# Fitting a nanobody to a transcriptional repressor

A surface that mixes oily and polar groups poses a chemical problem: a binder must cover the hydrophobic parts without burying polar atoms unpaired. The target here was a transcriptional repressor from Erysipelotrichaceae, possibly a single domain of it. Its site combined helices, loops and strands, with phenylalanine, methionine and leucine among acids, amides and exposed backbone.

Target sequence: MTYKHSKQRDMIMEFMQSMPGHASAEQIYEGMNQAGLKISLATIYRNLGILSDIQQVRKIPIDGDRFVYDKTSEPHYHFFCEKCHNLYDLEAPFDPEYQNQFTHDQVVGNIHSHEVVVKGVCKDCLDK

Starting nanobody: QVQLQESGGGLVQAGGSLRLSCAASGTGYDIIFMGWYRQAPGKEREFVAAILSSGFKNYADSVKGRFTISRDNAKNTVYLQMNSLKPEDTAVYYCAVFSYGSRGPSLYPYWGQGTQVTVSS

Modelled complex:
Amino acid sequence: MTYKHSKQRDMIMEFMQSMPGHASAEQIYEGMNQAGLKISLATIYRNLGILSDIQQVRKIPIDGDRFVYDKTSEPHYHFFCEKCHNLYDLEAPFDPEYQNQFTHDQVVGNIHSHEVVVKGVCKDCLDK
Amino acid sequence: QVQLQESGGGLVQAGGSLRLSCAASGTGYDIIFMGWYRQAPGKEREFVAAILSSGFKNYADSVKGRFTISRDNAKNTVYLQMNSLKPEDTAVYYCAVFSYGSRGPSLYPYWGQGTQVTVSS
Repeated sequence: MTYKHSKQRDMIMEFMQSMPGHASAEQIYEGMNQAGLKISLATIYRNLGILSDIQQVRKIPIDGDRFVYDKTSEPHYHFFCEKCHNLYDLEAPFDPEYQNQFTHDQVVGNIHSHEVVVKGVCKDCLDK
Repeated sequence: QVQLQESGGGLVQAGGSLRLSCAASGTGYDIIFMGWYRQAPGKEREFVAAILSSGFKNYADSVKGRFTISRDNAKNTVYLQMNSLKPEDTAVYYCAVFSYGSRGPSLYPYWGQGTQVTVSS
């Protein structure tokens, strides 16, 4: 896909560079508007889609139709807390060979990638 | 918990200059950006300037070219150099810090108490 240059997409990426982790589209929207970077939520969704298509951010499904966007394009694993809804990077190294165990399934043609999101309750929520 | 200490406000003649500062203290937070907002009597609080942790700076159109935001990362202090001040710049100026809490999912704003800037004609 070839995309025209967009000032709004540049601003979204610039704002994401200041974030320490992952963010939903709604969190990016709130933060950008508070920083005076006025942009609609619809425009943010569209441009995050483009950034995902060109692999400058990773779009990580968490549940239902909800997604989190990671400014780091390198593959890694995640933990999702069902209580506080935070997404955490796991320190466990990404294993590109993990997906090879699925090559023997009859439905599988070519495997291009895999993603793991472990779900549960984080330590902070357990200490409550 | 973040505590903000603002200084540098006062009375100044039109065309003059002031420098505001805001020191952020506290632990357990990652600052995303720091900024300045202002509120004149009978008006809504409005954005003035922000500096992202990346160093990117954004200004309201009304102050662009006259105000400069800067940050001392070692001291977690943000500055607003205000030059060529006009009577319409008269307002209470609020420092803001936007951060993630160490244990929360939300981008959380912390506000200062405000400092009065009065520009006489």

Numbering runs sequentially along each chain, without an antibody numbering scheme. All structures were predicted and all effects computed at their interfaces; nothing was measured. Each candidate carried two replacements in the nanobody and was compared with the working design, the best so far.

## D30F and I32V

This CDR1 pair was expected to give a stronger binder and became the working design. D30 had rested on target P20, whereas F30 also reached M19. The smaller V32 kept target F15 and S18 but released M19 and P20. An aromatic ring plausibly suited that nonpolar loop better than a carboxylate, although neither replacement was tested alone.

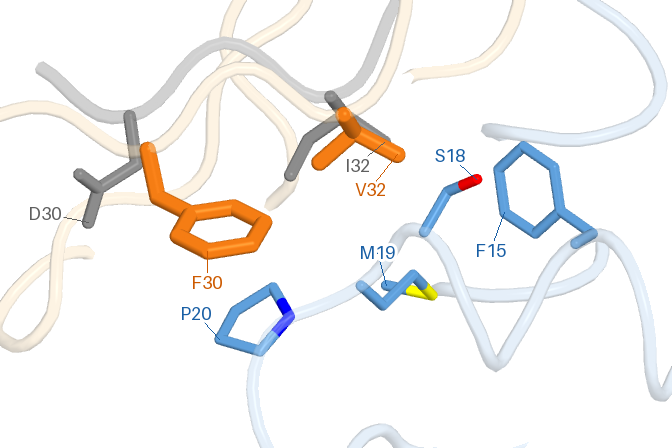
D30F and I32V beside target F15, S18, M19 and P20, with old side chains gray, new ones orange and target residues blue. Here and below, any dashes link polar atoms that lie close in one sampled model; the description keeps to bonds found in a majority of the models.

## F30S and R103H

Expected binding stayed about level, and the working design was retained. S30 lost hold of target M19 and P20. In CDR3, H103 gave up the arginine's packing on target Y88 and its salt bridge with D124. The contacts did not explain why these losses cost so little.

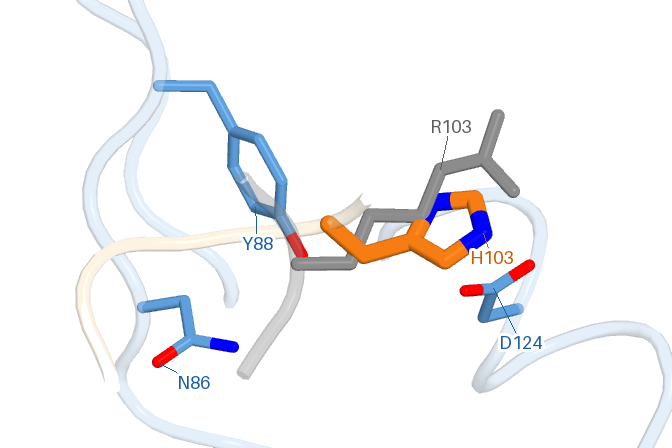
R103H near target N86, Y88 and D124.

## V32L and F56Y

The candidate was expected to be a weaker binder and was dropped. L32 added target M19 to the valine's contacts, but Y56 in CDR2 lost M11, keeping only E14. Binder F33 also left target G31, and binder L52 left E14. Either larger side chain may have disturbed neighboring packing.

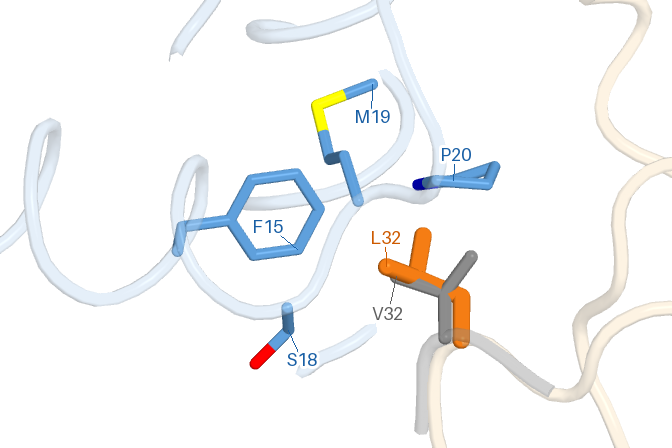
V32L among target F15, S18, M19 and P20.

## F33Y and S53G

A much weaker binder was expected, so neither replacement was kept. Y33 hydrogen-bonded to the backbone of target Q34 but lost F15 and G31. In CDR2, G53 only grazed target S18, whose backbone and side chain had both hydrogen-bonded with the serine. Binder S54 lost its backbone bond to S18 too, and F30 left target M19. Glycine's flexibility may have loosened the loop.

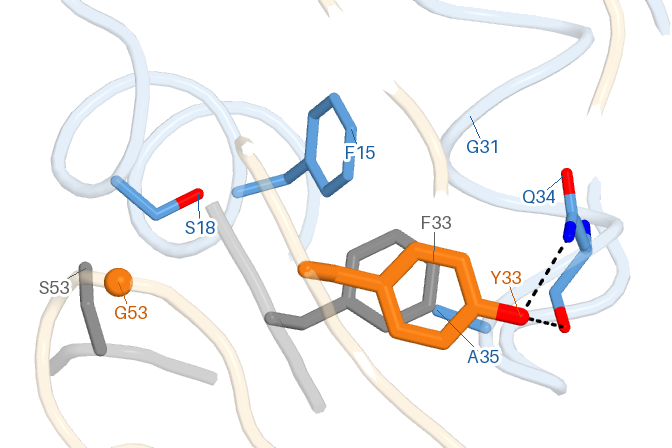
F33Y and S53G with target F15, S18, G31, Q34 and A35.

## V32I and S54K

These left predicted strength much the same and were not adopted. I32 regained target M19. K54 lay against target Q17, giving up the serine's hydrogen bonds to E14 and S18, while binder Y100 gained one to the backbone of target H22. Gains and losses may have offset each other.

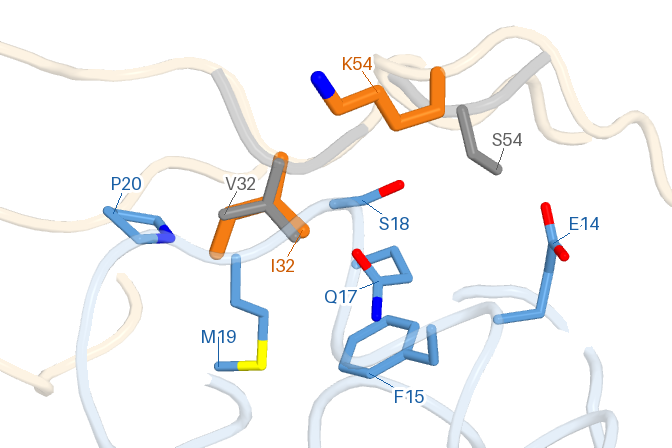
V32I and S54K alongside target E14, F15, Q17, S18, M19 and P20.

## F30Y and S53Y

The candidate was expected to be neither stronger nor weaker, and the working design stood. Y30 kept target P20 but lost M19. Y53 replaced the serine's side-chain hydrogen bonds with packing on target S18 and a bond from its own backbone. Position 53 apparently had room for a ring.

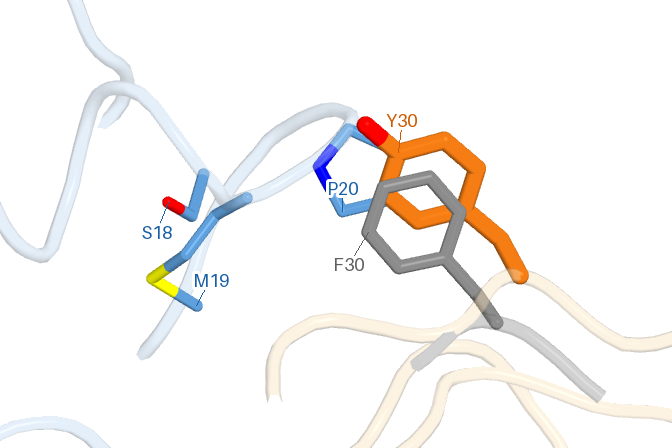
F30Y near target S18, M19 and P20.

## S54T and L107F

Together these were expected to make a stronger binder, and both were carried forward. T54 kept the hydrogen bond to target E14 and traded the backbone bond to S18 for packing on Q17 and S18. In CDR3, L107 had only brushed target G31, but F107 settled against M19, A23 and Q27. Binder Y100 gained target G21, while F30 lost M19. Both replacements added nonpolar surface, a plausible shared source of the gain.

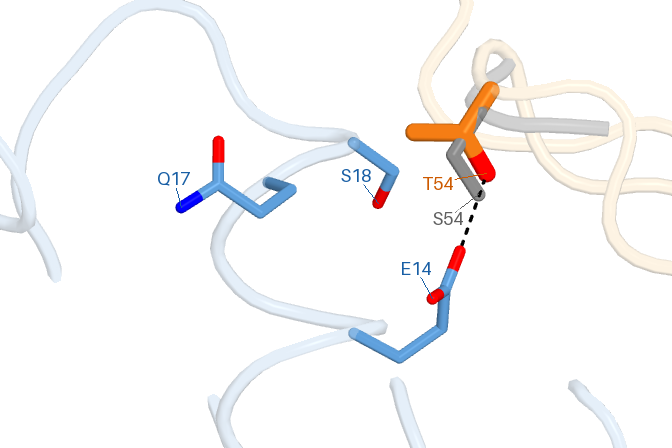
S54T beside target E14, Q17 and S18.

## G104R and P105G

No clear change in binding was expected from this CDR3 pair, which was set aside. G104 had scarcely met target Y88, whereas the backbone of R104 hydrogen-bonded to N86. G105 lost the proline's packing on N86 and its backbone bond to target Q27. Binder F107 shifted from target Q27 to G31, and Y100 left G21, suggesting rearrangement without net benefit.

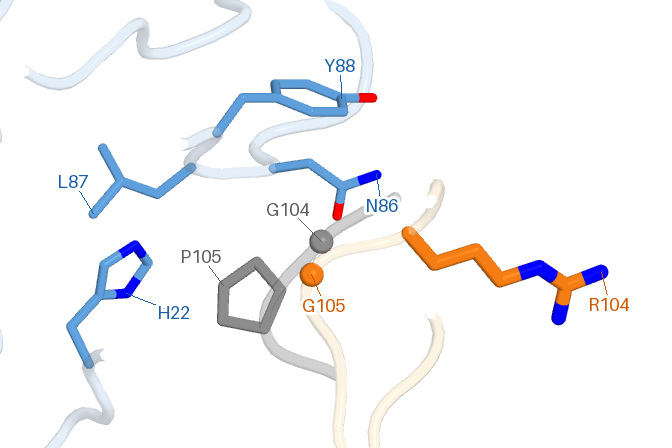
G104R and P105G with target H22, N86, L87 and Y88.

## F33Y and S53R

Predicted strength was about unchanged, leaving the working design in place. Y33 exchanged target Q34 for F15 and kept A35. R53 packed on target S18 instead of bonding to its backbone, and binder Y100 gained hydrogen bonds to target H22 and D89. Tyrosine at 33 was tolerated here, which cast suspicion on S53G in the earlier pairing, although the working design had since changed.

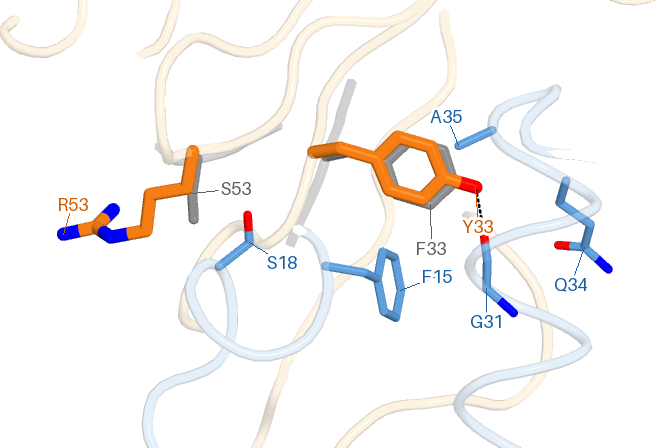
F33Y and S53R near target F15, S18, G31, Q34 and A35.

## T54N and F98G

This candidate was expected to bind about as well and was not kept. N54 hydrogen-bonded to the side chain and backbone of target E14 but lost the packing on Q17 and S18. In CDR3, F98 had only skimmed target Q34, so glycine presumably removed little. Binder F107 picked up target F15 and G31, while P105 lost its bond to Q27.

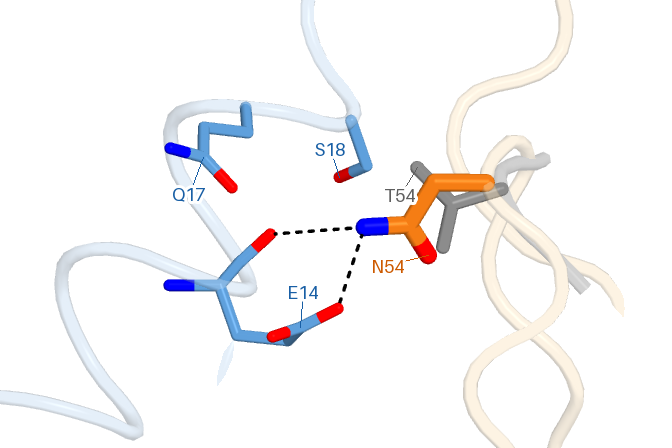
T54N against target E14, Q17 and S18.

## F30N and P105G

Again the prediction hardly moved, and the working design stayed. N30 touched target P20 as the phenylalanine had. G105 lost target N86 but kept the backbone hydrogen bond to Q27, an interaction that needs no side chain. Binder F107 added target G31.

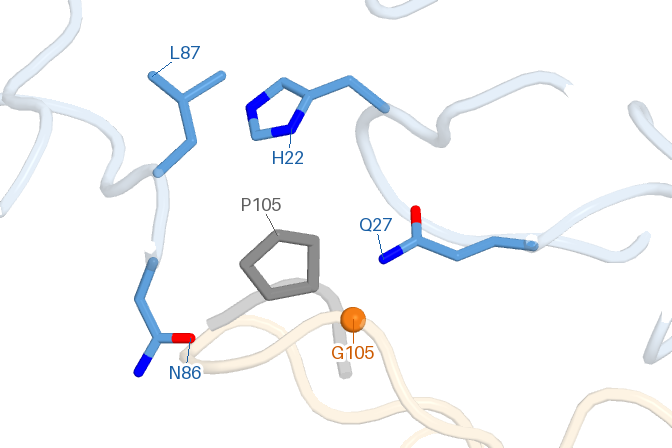
P105G near target H22, Q27, N86 and L87.

## F30T and L52V

The pair was expected to yield a far weaker binder and was discarded. T30 still touched target P20. In CDR2, L52 had spanned target E14, F15 and S18, but V52 reached only F15. Binder S53 lost its hydrogen bond to target S18, and R103 its salt bridge with D124. Since position 30 had tolerated several substitutions, the shorter side chain at 52 was the likelier cause.

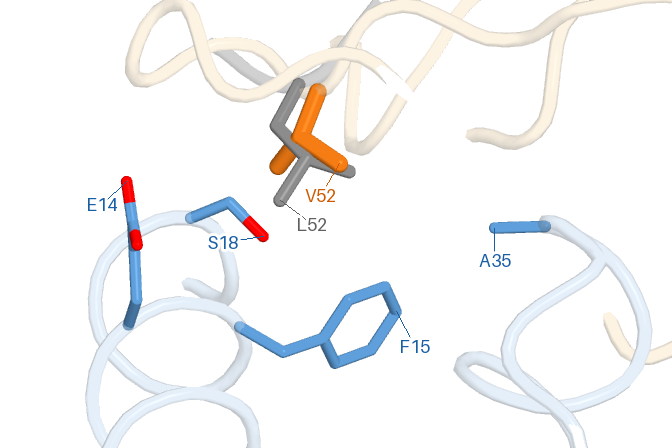
L52V with target E14, F15, S18 and A35.

## F30D and S53A

A binder of similar strength was expected, and neither replacement was adopted. D30, the starting residue, kept target P20. A53 packed on target S18 without the serine's hydrogen bond; binder L52 left S18, and Y100 gained target H22. Neither the ring at 30 nor the hydroxyl at 53 seemed essential in this setting.

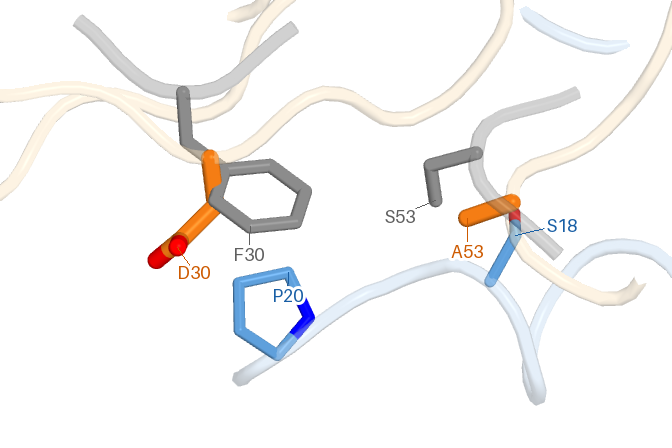
F30D and S53A beside target S18 and P20.

## F30N and F33D

These were expected to make a weaker binder, so the working design remained. N30 had no stable contact. D33 hydrogen-bonded to target S18 but abandoned the ring's packing on Q34 and A35, and binder V32 lost target F15. As F30N had been tolerated before, placing a small charged group on this helix surface was the more probable liability.

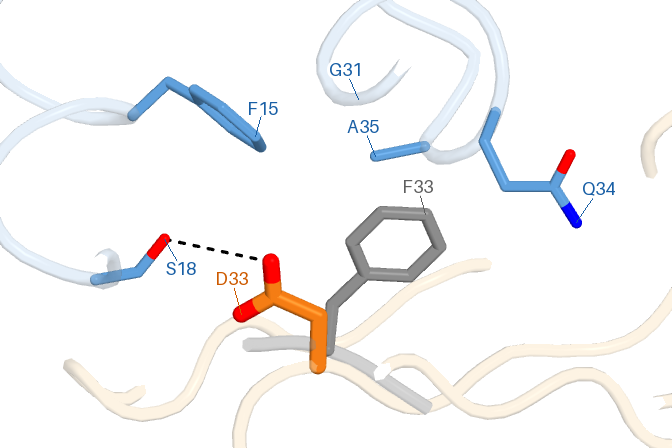
F33D among target F15, S18, G31, Q34 and A35.

## L52F and P109F

A stronger binder was expected, and this became the working design. F52 kept target S18 and moved from E14 and F15 to A35 and L37. In CDR3, F109 packed on target Q34, where the proline had made no lasting contact. Binder F30 gained target M19, F56 gained L37, and Y100 hydrogen-bonded to H22. Wider packing may have outweighed the loss of binder R103's salt bridge with target D124 and P105's bond to Q27, but the credit could not be divided between the rings.

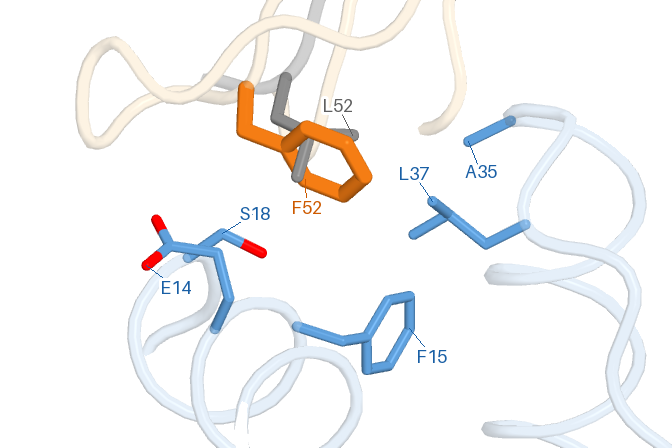
L52F with target E14, F15, S18, A35 and L37.

## V32Q and N58L

The candidate was expected to be a much weaker binder and was dropped. Q32 kept the valine's packing and added hydrogen bonds to target F15's backbone and S18. In CDR2, L58 retained target L37 but could not reproduce the asparagine's bonds to the backbone of A35 and G36. Binder F30, F33 and A50 also lost packing. Leaving target backbone unpaired, or crowding an amide against hydrophobic residues, could each have been costly.

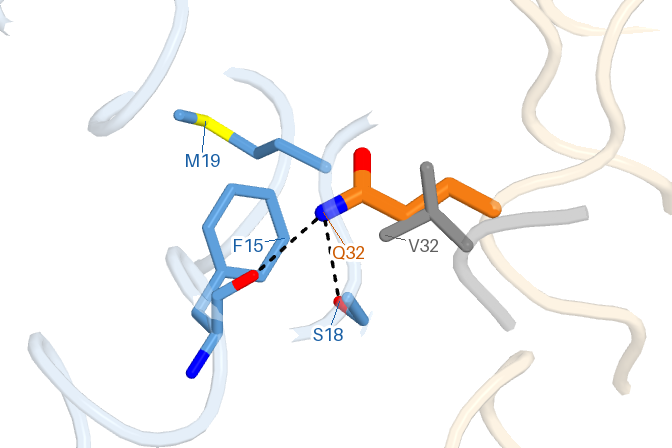
V32Q beside target F15, S18 and M19.

## G104T and P105K

Binding was expected to be weaker, and the pair was not kept. G104 had only grazed target D89, while the backbone of T104 bonded to N86. K105 packed on target N86 and Y88 just as the proline had. The losses lay elsewhere: binder Y100's hydrogen bonds to target H22, and F56's packing on L37. A change in CDR3 shape may have contributed.

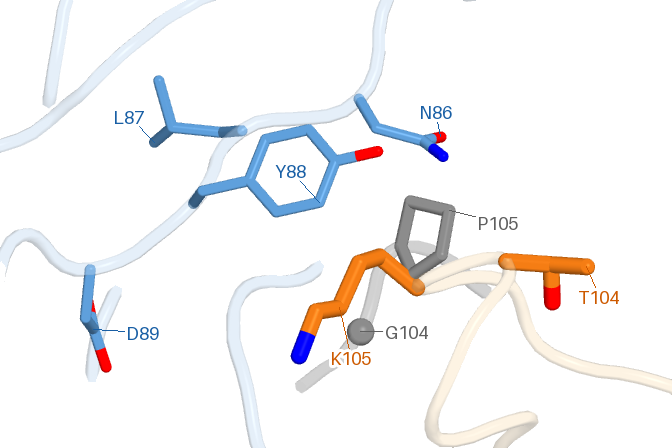
G104T and P105K along target N86, L87, Y88 and D89.

## F98K and G104T

Expected strength stayed about the same, and the working design was retained. K98 traded the ring's packing on target F15 and G31 for a salt bridge with E30 and a hydrogen bond and packing with Q34. T104 made only glancing contacts. Binder S106 gained a bond to target N86, while Y100 lost bonds to H22 and D89. Tolerance of T104 here pointed tentatively to P105K in the previous candidate.

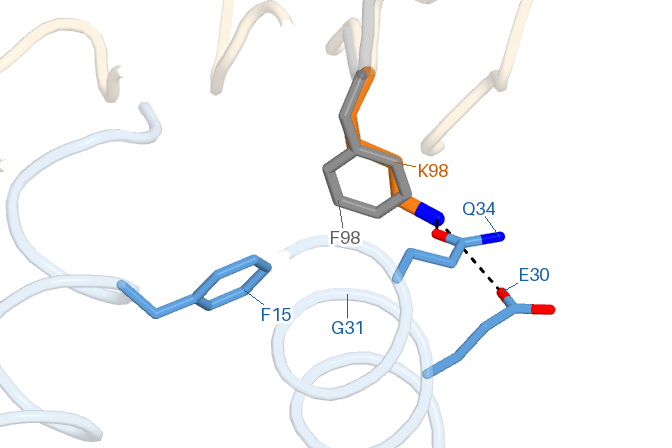
F98K near target F15, E30, G31 and Q34.

## What the predictions favor at this site

The best design carried D30F, I32V, L52F, S54T, L107F and P109F. It was expected to be a far stronger binder than the starting nanobody, and its interface was predicted with confidence.

Final nanobody: QVQLQESGGGLVQAGGSLRLSCAASGTGYFIVFMGWYRQAPGKEREFVAAIFSTGFKNYADSVKGRFTISRDNAKNTVYLQMNSLKPEDTAVYYCAVFSYGSRGPSFYFYWGQGTQVTVSS

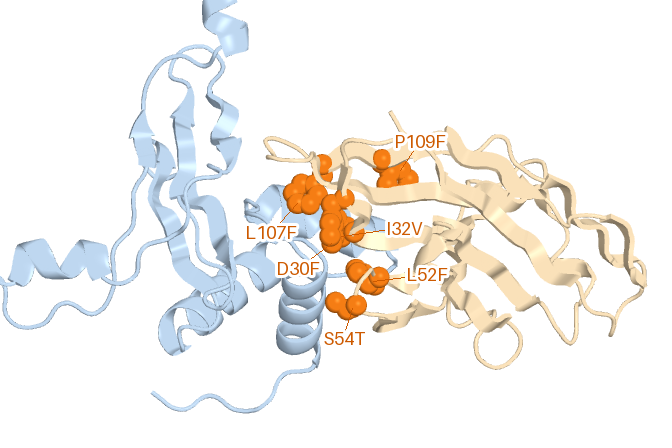
The final complex, with the target pale blue, the binder pale orange and side chains that differ from the start as orange spheres.

The predictions favored broad nonpolar coverage: binder F33, F52 and F109 around the target's Q34 to L37 stretch, and F107 against M19, A23 and Q27. A compact valine or isoleucine suited binder position 32, facing target F15, S18 and M19.

Polar anchors accompanied this packing. Binder N58 bonded to the backbone of target A35 and G36, and T54 to E14, although position 54 accepted other polar residues. Binder Y37 and Y100 bonded to target Q34 and to H22 and D89, respectively, but were never varied. Binder positions 30 and 98 were permissive, as was 53 in every candidate that left it a side chain.

Because replacements came in pairs, the cautions remain inferences. The predictions argued against shrinking binder position 52, charging 33 with aspartate, or placing glycine at 53 or lysine at 105. They also disfavored V32L with F56Y and V32Q with N58L. On this surface, new hydrogen bonds did not reliably make up for lost packing.